PRD domain-containing protein (Bacillota) and a 72-residue minibinder: what each change did at the interface

The target is a PRD domain-containing protein from Bacillota.

Target sequence: MTHWAYNYQKRRSCYRLSLNYALGEKSDSKDGMKYAKMIGSIVNLVRYTLNMKMDQENIHYSRFITHVKFFVERFYADKLLSDQEKMLFEQIAHLYPQAMDVAFKIKDYIKQVHSIVIPNDELTYLAVHIHRLISYQQLK
Starting binder sequence: SKKEEMFDALLDIFFPFLEDPDGDEDEFEDALDEALEEIFEDFDDEEVKEEFREMKRSIIKIFFPYFRRRRQ

Structure prediction before any mutation:
Amino acid sequence: MTHWAYNYQKRRSCYRLSLNYALGEKSDSKDGMKYAKMIGSIVNLVRYTLNMKMDQENIHYSRFITHVKFFVERFYADKLLSDQEKMLFEQIAHLYPQAMDVAFKIKDYIKQVHSIVIPNDELTYLAVHIHRLISYQQLK
Amino acid sequence: SKKEEMFDALLDIFFPFLEDPDGDEDEFEDALDEALEEIFEDFDDEEVKEEFREMKRSIIKIFFPYFRRRRQ
């Protein structure tokens, strides 16, 4: 079992207790399953692409997953960001090219699996959080 | 370069606010404004300063998607 899978199960159990999700409520279980699958796929893609060994107790890993969750919520709510902040997108791509490359892999994954093209401002969002994750691992 | 180093420092200043579950947009903008004042002490080029102000606006829009609604 991957570190992400263990950490996700732990978080899902906590949220389920407060939201009754762990009890398998049928409509909530179905919606929660698609969210969990997408969050997991994105997190595993990031971890695999960066060849990352992540301490399950690392708060930075848990915070990264939280921001992926917020992206997934926007994705299923049809409230994705836009393409309007071009200068910031270009600066992030220039300053943090490794992180932006991973964000593009996420874009490709979503296009392949969901037939949806996420906009560049979402790539900026993802790349910043991926860069933070990379930076915390490198500061040791 | 120097500009890249200062932009990276700006991000390091604002990142903790993204992790604060009780944070709000006004506290976030105030923190970015304080960071910009420190950056502007090292720059005397108004064009560069305007680039950083534009970056602050973009950061707020992407990471706090609510537009500011308060009166000035």

Nothing here was measured in a binding experiment: the structures and the effects on binding are all computed predictions.

The first design combined F7M and F63Y. In terms of binding the target, the pair presumably made the binder far inferior to the starting design. Phe7, on the binder's first helix, had packed against the target's Leu88, Gln91 and Leu95, while Phe63, on the third helix, had packed against the target's Tyr125 and Val128. With both replaced, the model could no longer place the binder confidently, so there are no new contacts to read. Tyrosine keeps the aromatic ring but adds a polar hydroxyl, which may have suited the spot near Val128 poorly. The two changes were not separated, and the starting design remained the running best.

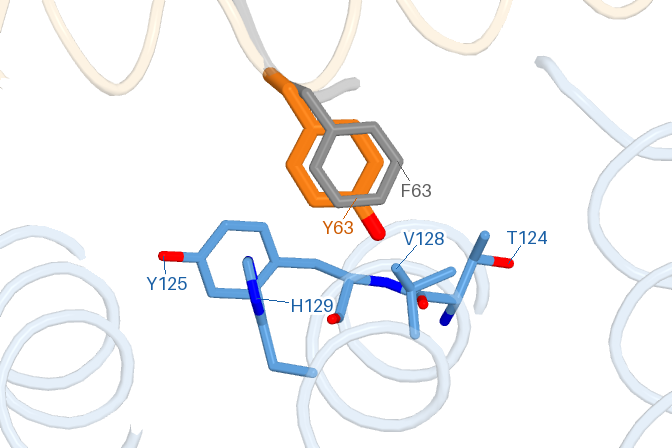
F63Y laid onto the earlier design's pose, with the old side chain in gray, the new one in orange and the target's Thr124, Tyr125, Val128 and His129 in blue. Dashes in these pictures mark polar contacts in a single prediction; the text counts only contacts that most of the models share.

Next came E19D and E25V. According to the structural model, the pair increased binding to the target. Residue 19 sits on the binder's first helix, facing the target's Arg63 and Arg132. Glutamate had formed salt bridges with both arginines, and the shorter aspartate kept them, along with the packing on Arg63. Residue 25, on the second helix, had no steady contact with the target before or after. The contacts therefore don't explain the predicted gain, and it can't be assigned to either change. Both were carried forward.

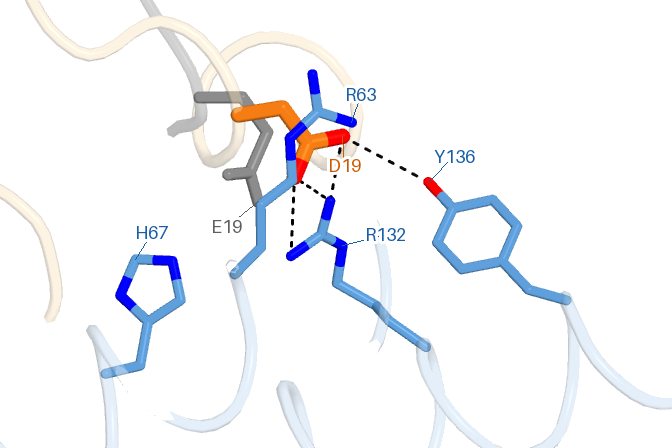
E19D, with the target's Arg63, His67, Arg132 and Tyr136.

Changes: F7Y and F63E. Effect on the binder's hold on the target: much looser, by prediction. Phe7 had been packed on the target's Leu88, Gln91 and Leu95, and Phe63 on its Tyr125 and Val128. The new version gave no pose that could be trusted. A likely reason is that glutamate put a negative charge where an aromatic side chain had been resting on Val128, though F7Y came along with it and may have contributed. The running best stayed as it was.

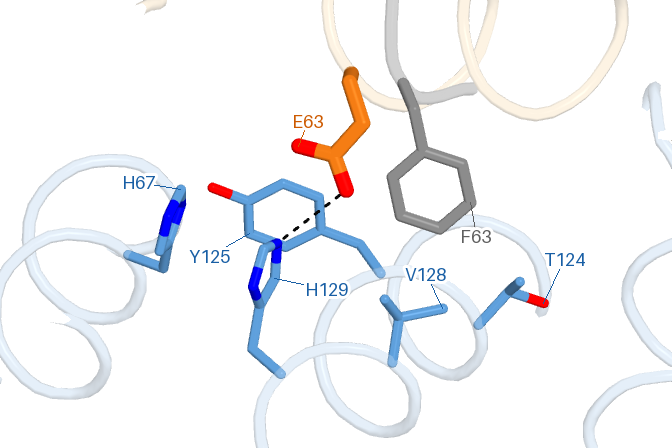
F63E, with the target's His67, Thr124, Tyr125, Val128 and His129.

The following design paired D20L with F63E. The model said this pair greatly weakened the interface with the target. Asp20, in the loop after the first helix, had no steady contact, and Leu20 picked up packing on the target's Tyr8. Glu63 still touched the target's Tyr125 and gained a hydrogen bond to its His129, but lost Val128. The binder also shifted: Phe17 reached Tyr8, and Ile62 and Pro65 reached Leu81, while Glu4 lost its packing on His94 and both Glu51 and Met55 came off Met87. The new contacts evidently didn't compensate in the prediction, perhaps because a charged side chain had replaced a greasy one at 63. Neither change was kept.

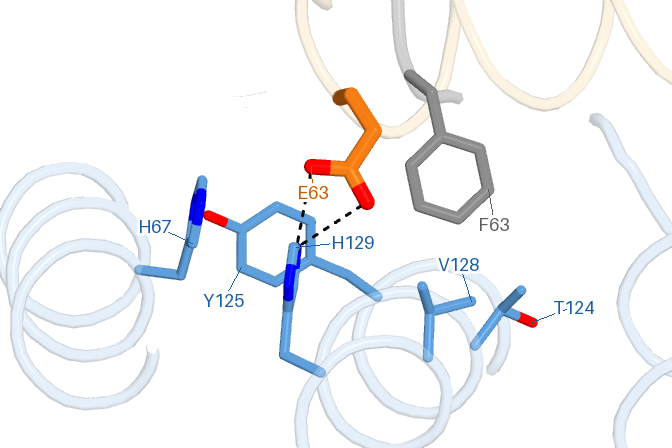
F63E in the design that also carried D20L, with the target's His67, Thr124, Tyr125, Val128 and His129.

Let's talk about F7M with F15R, both on the first helix. The pair was predicted to hurt binding to the target. Met7 packed on the target's Met87 and Leu88, giving up Gln91 and Leu95. Phe15 had been packed among Tyr96, Val128, His131 and Arg132; Arg15 left all of them and touched Leu95 instead. The pose shifted too, costing Glu4 its contacts with His94 and Asp8 its hydrogen bond to Tyr96, and bringing Glu4 close to the target's Glu90, a like charge. Putting a positive side chain near the target's Arg132 was probably unfavorable. The running best didn't change.

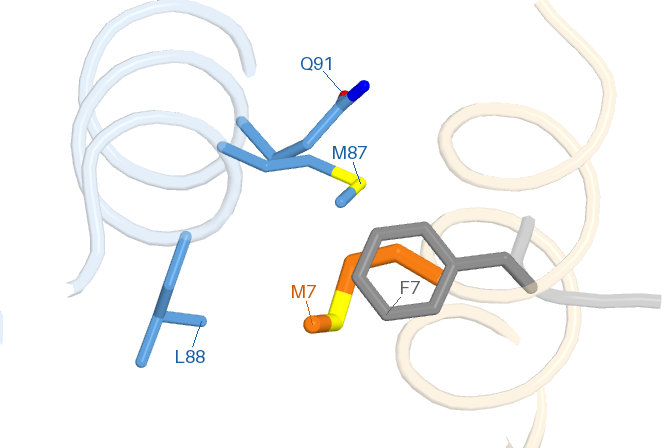
F7M, with the old binder laid onto the new pose and the target's Met87, Leu88 and Gln91 shown.

For D19Y with F63S, predicted binding to the target was far lower. Asp19 had been paired with the target's Arg63 and Arg132, and Phe63 had been packed on Tyr125 and Val128. No reliable pose came out for the variant. Tyrosine carries no negative charge to offer the two arginines, and serine is small and polar where a large aromatic had been, so either loss could plausibly account for the drop. Both changes were dropped.

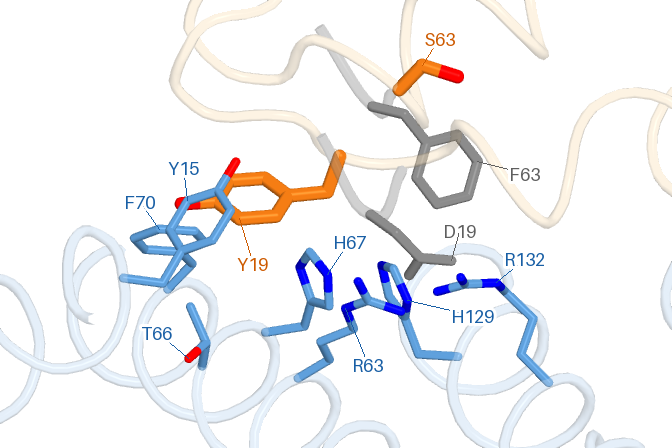
D19Y and F63S laid onto the earlier design's pose, with the target's Tyr15, Arg63, Thr66, His67, Phe70, His129 and Arg132.

The next design carried D8I and I59L. In terms of binding the target, it was presumably superior to the running best. Asp8, on the first helix, had packed on the target's Leu95 and hydrogen-bonded to its Tyr96. Ile8 gave up that hydrogen bond and kept the Leu95 packing, now with a hydrophobic side chain, which may suit a leucine better. On the third helix, Leu59 packed on the target's Leu88 just as Ile59 had. Phe63 also gained contact with His129. The two changes came together, so the credit is shared, and both went into the new running best.

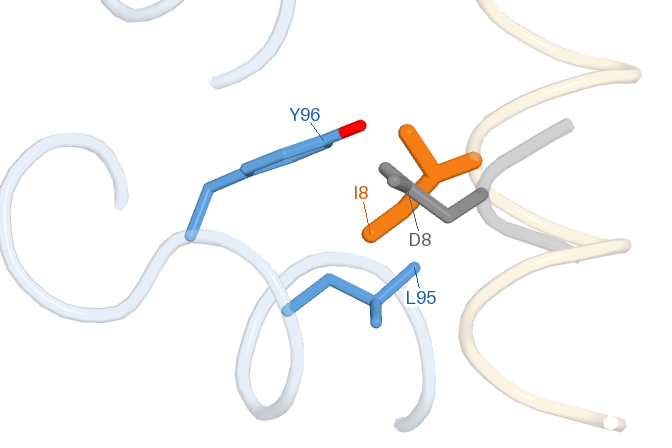
D8I, with the target's Leu95 and Tyr96.

D22E and F63Y followed. According to the structural model, they strongly decreased binding to the target. Residue 22, in the loop after the first helix, had no steady contact, and Glu22 made only a faint one with the target's Arg11. Tyr63 kept everything Phe63 had touched: Tyr125, Val128 and His129. Elsewhere, Asp19 lost a hydrogen bond to the target's His67 and Glu51 lost its packing on Met87, while Pro21 gained Phe70. Those differences look too modest to explain so large a predicted drop. The running best was left alone.

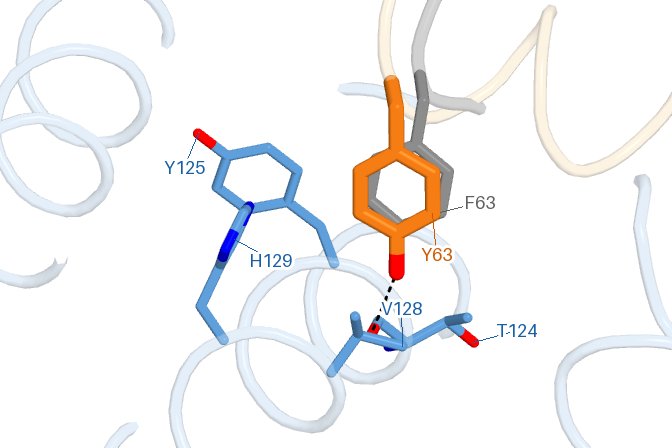
F63Y in the design that also carried D22E, with the target's Thr124, Tyr125, Val128 and His129.

Changes: E4D and L59D. Effect on the binder's hold on the target: much looser in the model. Glu4, near the start of the first helix, had hydrogen-bonded to the target's His94 and packed on Leu95; Leu59 had packed on the target's Leu88. The variant had no dependable pose. Aspartate at 59 would set a charge against a leucine, a probable penalty, while E4D kept the charge and only shortened the side chain. Still, nothing here separates the two, and neither was adopted.

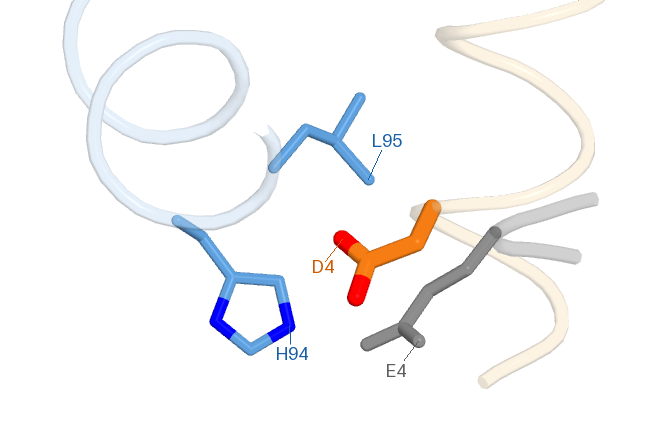
E4D laid onto the earlier design's pose, with the target's His94 and Leu95.

Then came L59V and I62V, both on the third helix. The model said the pair greatly weakened the interface with the target. Leu59 had covered the target's Leu88, and Ile62 had packed against Glu85, Asp121, Thr124 and Tyr125. Again the binder could not be placed with confidence. Valine is still hydrophobic but smaller than either residue it replaced, so lost contact area is a reasonable guess at the cause. The running best kept Leu59 and Ile62.

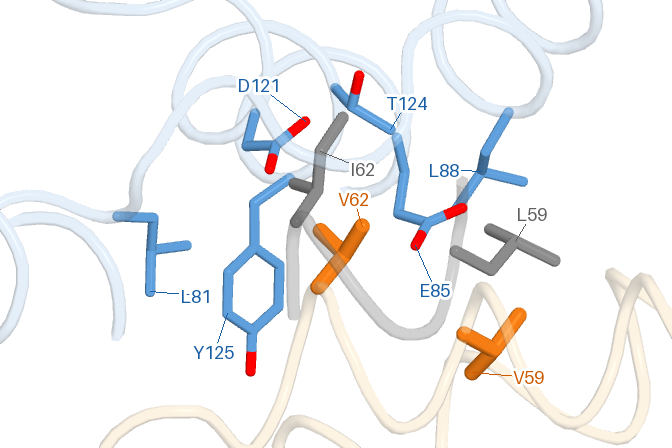
I62V and L59V, with the target's Leu81, Glu85, Leu88, Asp121, Thr124 and Tyr125.

Let's talk about L11W with I62H. By prediction, it badly hurt binding to the target. Leu11, on the first helix, had packed on the target's Ile92 and Tyr96. Trp11 kept Ile92, lost Tyr96, and added Leu88, Val128 and a hydrogen bond to Gln91. His62 kept Glu85 and Asp121 and touched Leu88, but lost Thr124 and Tyr125. The pose moved, and Glu51, Met55 and Lys61 each lost packing. A bulkier side chain at 11 may have forced some of that shift, but the polar histidine at 62 is just as open to suspicion. Neither was retained.

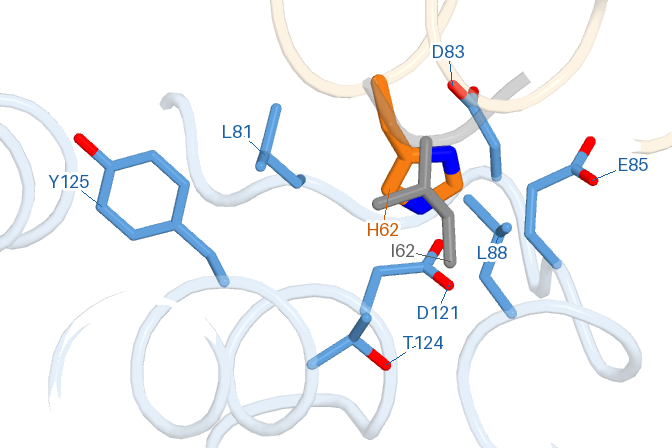
I62H, with the target's Leu81, Asp83, Glu85, Leu88, Asp121, Thr124 and Tyr125.

For F15L with F64R, predicted binding to the target was far lower. Phe15 had packed on the target's Val128, His131 and Arg132, and its backbone had hydrogen-bonded to Arg132. Phe64, in the loop after the third helix, had no steady contact. The new binder had no trustworthy pose. Leucine is hydrophobic but smaller and not aromatic, which may leave that part of the target less well covered; the effect of F64R can't be ruled out. The running best stood.

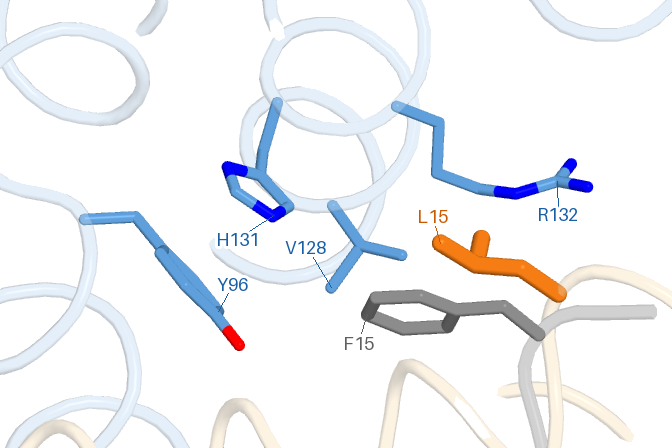
F15L laid onto the earlier design's pose, with the target's Tyr96, Val128, His131 and Arg132.

The next pair was F7M and D19E. In terms of binding the target, it presumably made the binder superior to the running best. In that background Phe7 had packed only on the target's Gln91, and Met7 packed on both Gln91 and Leu95. Glu19, a return to the starting residue, kept the salt bridges to Arg63 and Arg132 and the hydrogen bond to His67, and added packing on Arg132. Lys61 lost its packing on Glu85. The longer acid may reach the arginines more comfortably, but the gain can't be divided between the two changes. Both were carried forward.

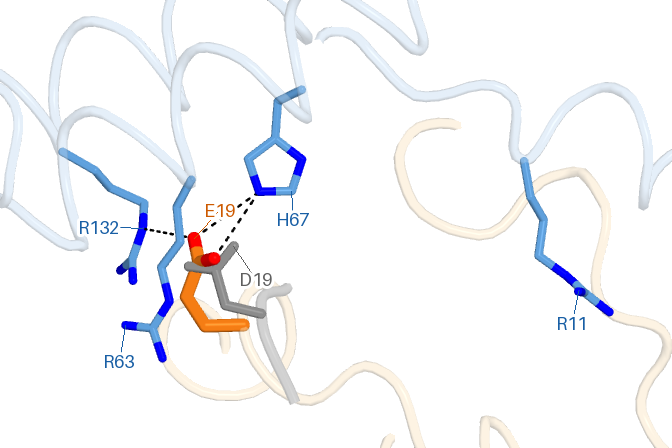
D19E, with the target's Arg11, Arg63, His67 and Arg132.

S58G and P65D were tried next. According to the structural model, they strongly decreased binding to the target. Ser58, on the third helix, had hydrogen-bonded to the target's Glu85 and packed on Glu85 and Leu88. Gly58, having no side chain, made only slight contact with Asp83 and Glu85. Pro65, in the following loop, had packed on the target's Leu81, and Asp65 touched nothing steadily. The whole pose differed as well. Losing the serine's hydrogen bond probably mattered, though this design alone can't show how much. Both changes were set aside.

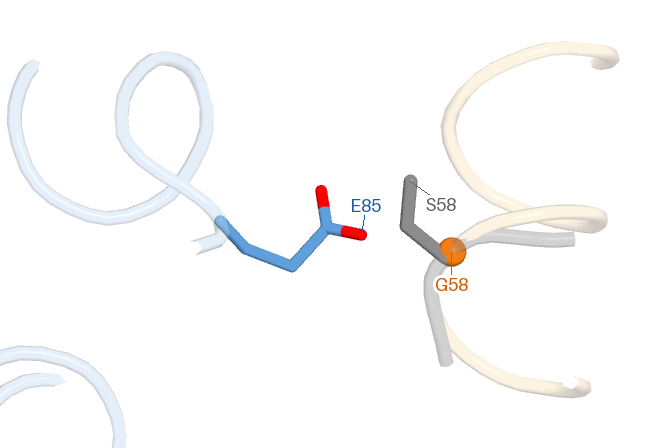
S58G, with the old binder laid onto the new pose and the target's Glu85 shown.

Changes: E19R and F63M. Effect on the binder's hold on the target: much looser, as modelled. Glu19 had held Arg63, Arg132 and His67 on the target, and Phe63 had packed on Tyr125, Val128 and His129. No confident placement was found for the variant. Arginine at 19 would turn an attraction to two arginines into a repulsion, which is the likeliest problem, but methionine at 63 also removed an aromatic ring. The running best was unchanged.

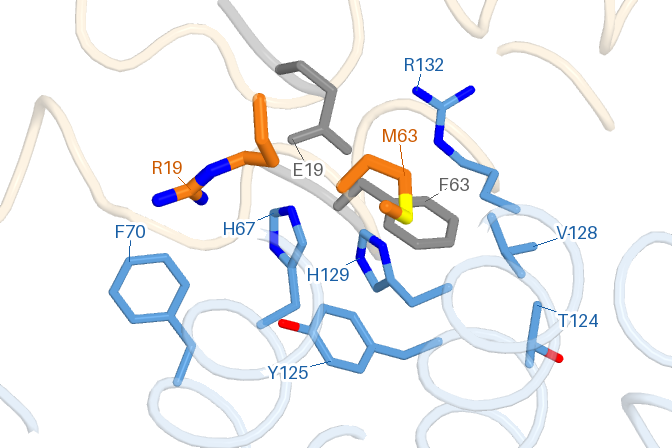
E19R and F63M laid onto the earlier design's pose, with the target's His67, Phe70, Thr124, Tyr125, Val128, His129 and Arg132.

F52A and P65D came after that. The model said they left the strength of the interface with the target about the same. Phe52, on the third helix, had no steady contact, and neither did Ala52. Asp65 again gave up the packing on the target's Leu81, and the pose came out different. That contact therefore seemed dispensable, at least alongside F52A. With no predicted advantage, the pair was not carried forward.

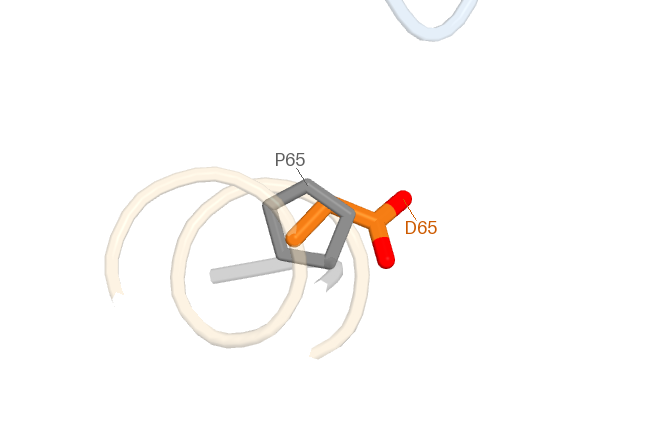
P65D, with the old binder laid onto the new pose; no target residue is close enough to be drawn.

The last design held F15Y and L18T, both on the first helix. Let's talk about that pair: it was predicted to hurt binding to the target. Tyr15 kept Val128 and Arg132 and gained a hydrogen bond to His129, but lost Tyr96, His131 and the backbone hydrogen bond to Arg132. Leu18 had packed on His129, while Thr18 only grazed His67 and His129. The pose shifted, Glu19 lost its salt bridge with Arg132, and Met55 lost Met87, although Asp12 gained a salt bridge with Arg132. The smaller, more polar threonine probably covered the target less well. Neither change was kept.

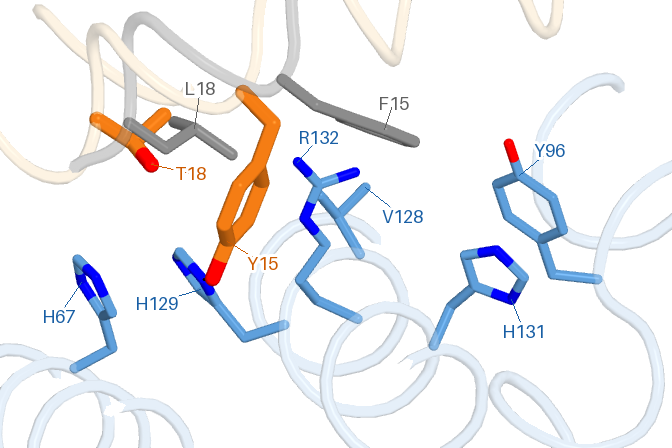
F15Y and L18T, with the target's His67, Tyr96, Val128, His129, His131 and Arg132.

The overall best was therefore the design that had taken on F7M and D19E. It differs from the start by F7M, D8I, E25V and I59L, and is predicted to bind far better than the starting design.

Final binder sequence: SKKEEMMIALLDIFFPFLEDPDGDVDEFEDALDEALEEIFEDFDDEEVKEEFREMKRSLIKIFFPYFRRRRQ

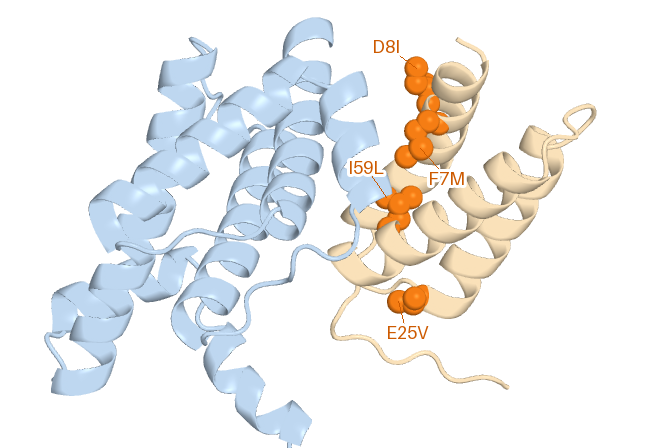
The whole final complex, with the target in pale blue, the binder in pale orange, and the side chains that differ from the start as orange spheres.

So what does this target want from a binder? The predictions favor two helices with a mostly hydrophobic face and a few well-placed charges. On the first helix, they favor an acid at 19, facing the target's Arg63 and Arg132: aspartate and glutamate both appeared in improved designs, while tyrosine and arginine appeared only in much weaker ones. They also favor phenylalanine at 15, since arginine, leucine and tyrosine all came with losses, and a hydrophobic residue at 8, beside Leu95. Methionine at 7 looks acceptable, but its results depended on what accompanied it.

On the third helix, keep phenylalanine at 63, by Tyr125 and Val128. Tyrosine, glutamate, serine and methionine all coincided with large predicted losses, though always with a second change present. Keep isoleucine at 62 and leucine at 59; valine at both, or a polar or charged replacement at either, went with steep drops. Serine at 58, next to Glu85, also looks worth keeping: P65D was tolerated alongside F52A but not alongside S58G, which points toward the glycine without proving it. Above all, avoid positive charge near Arg63 and Arg132, and avoid polar or undersized side chains where the third helix packs. Because every design changed two residues at once, these are leanings to test one change at a time, and whether any of these binders really binds remains unknown.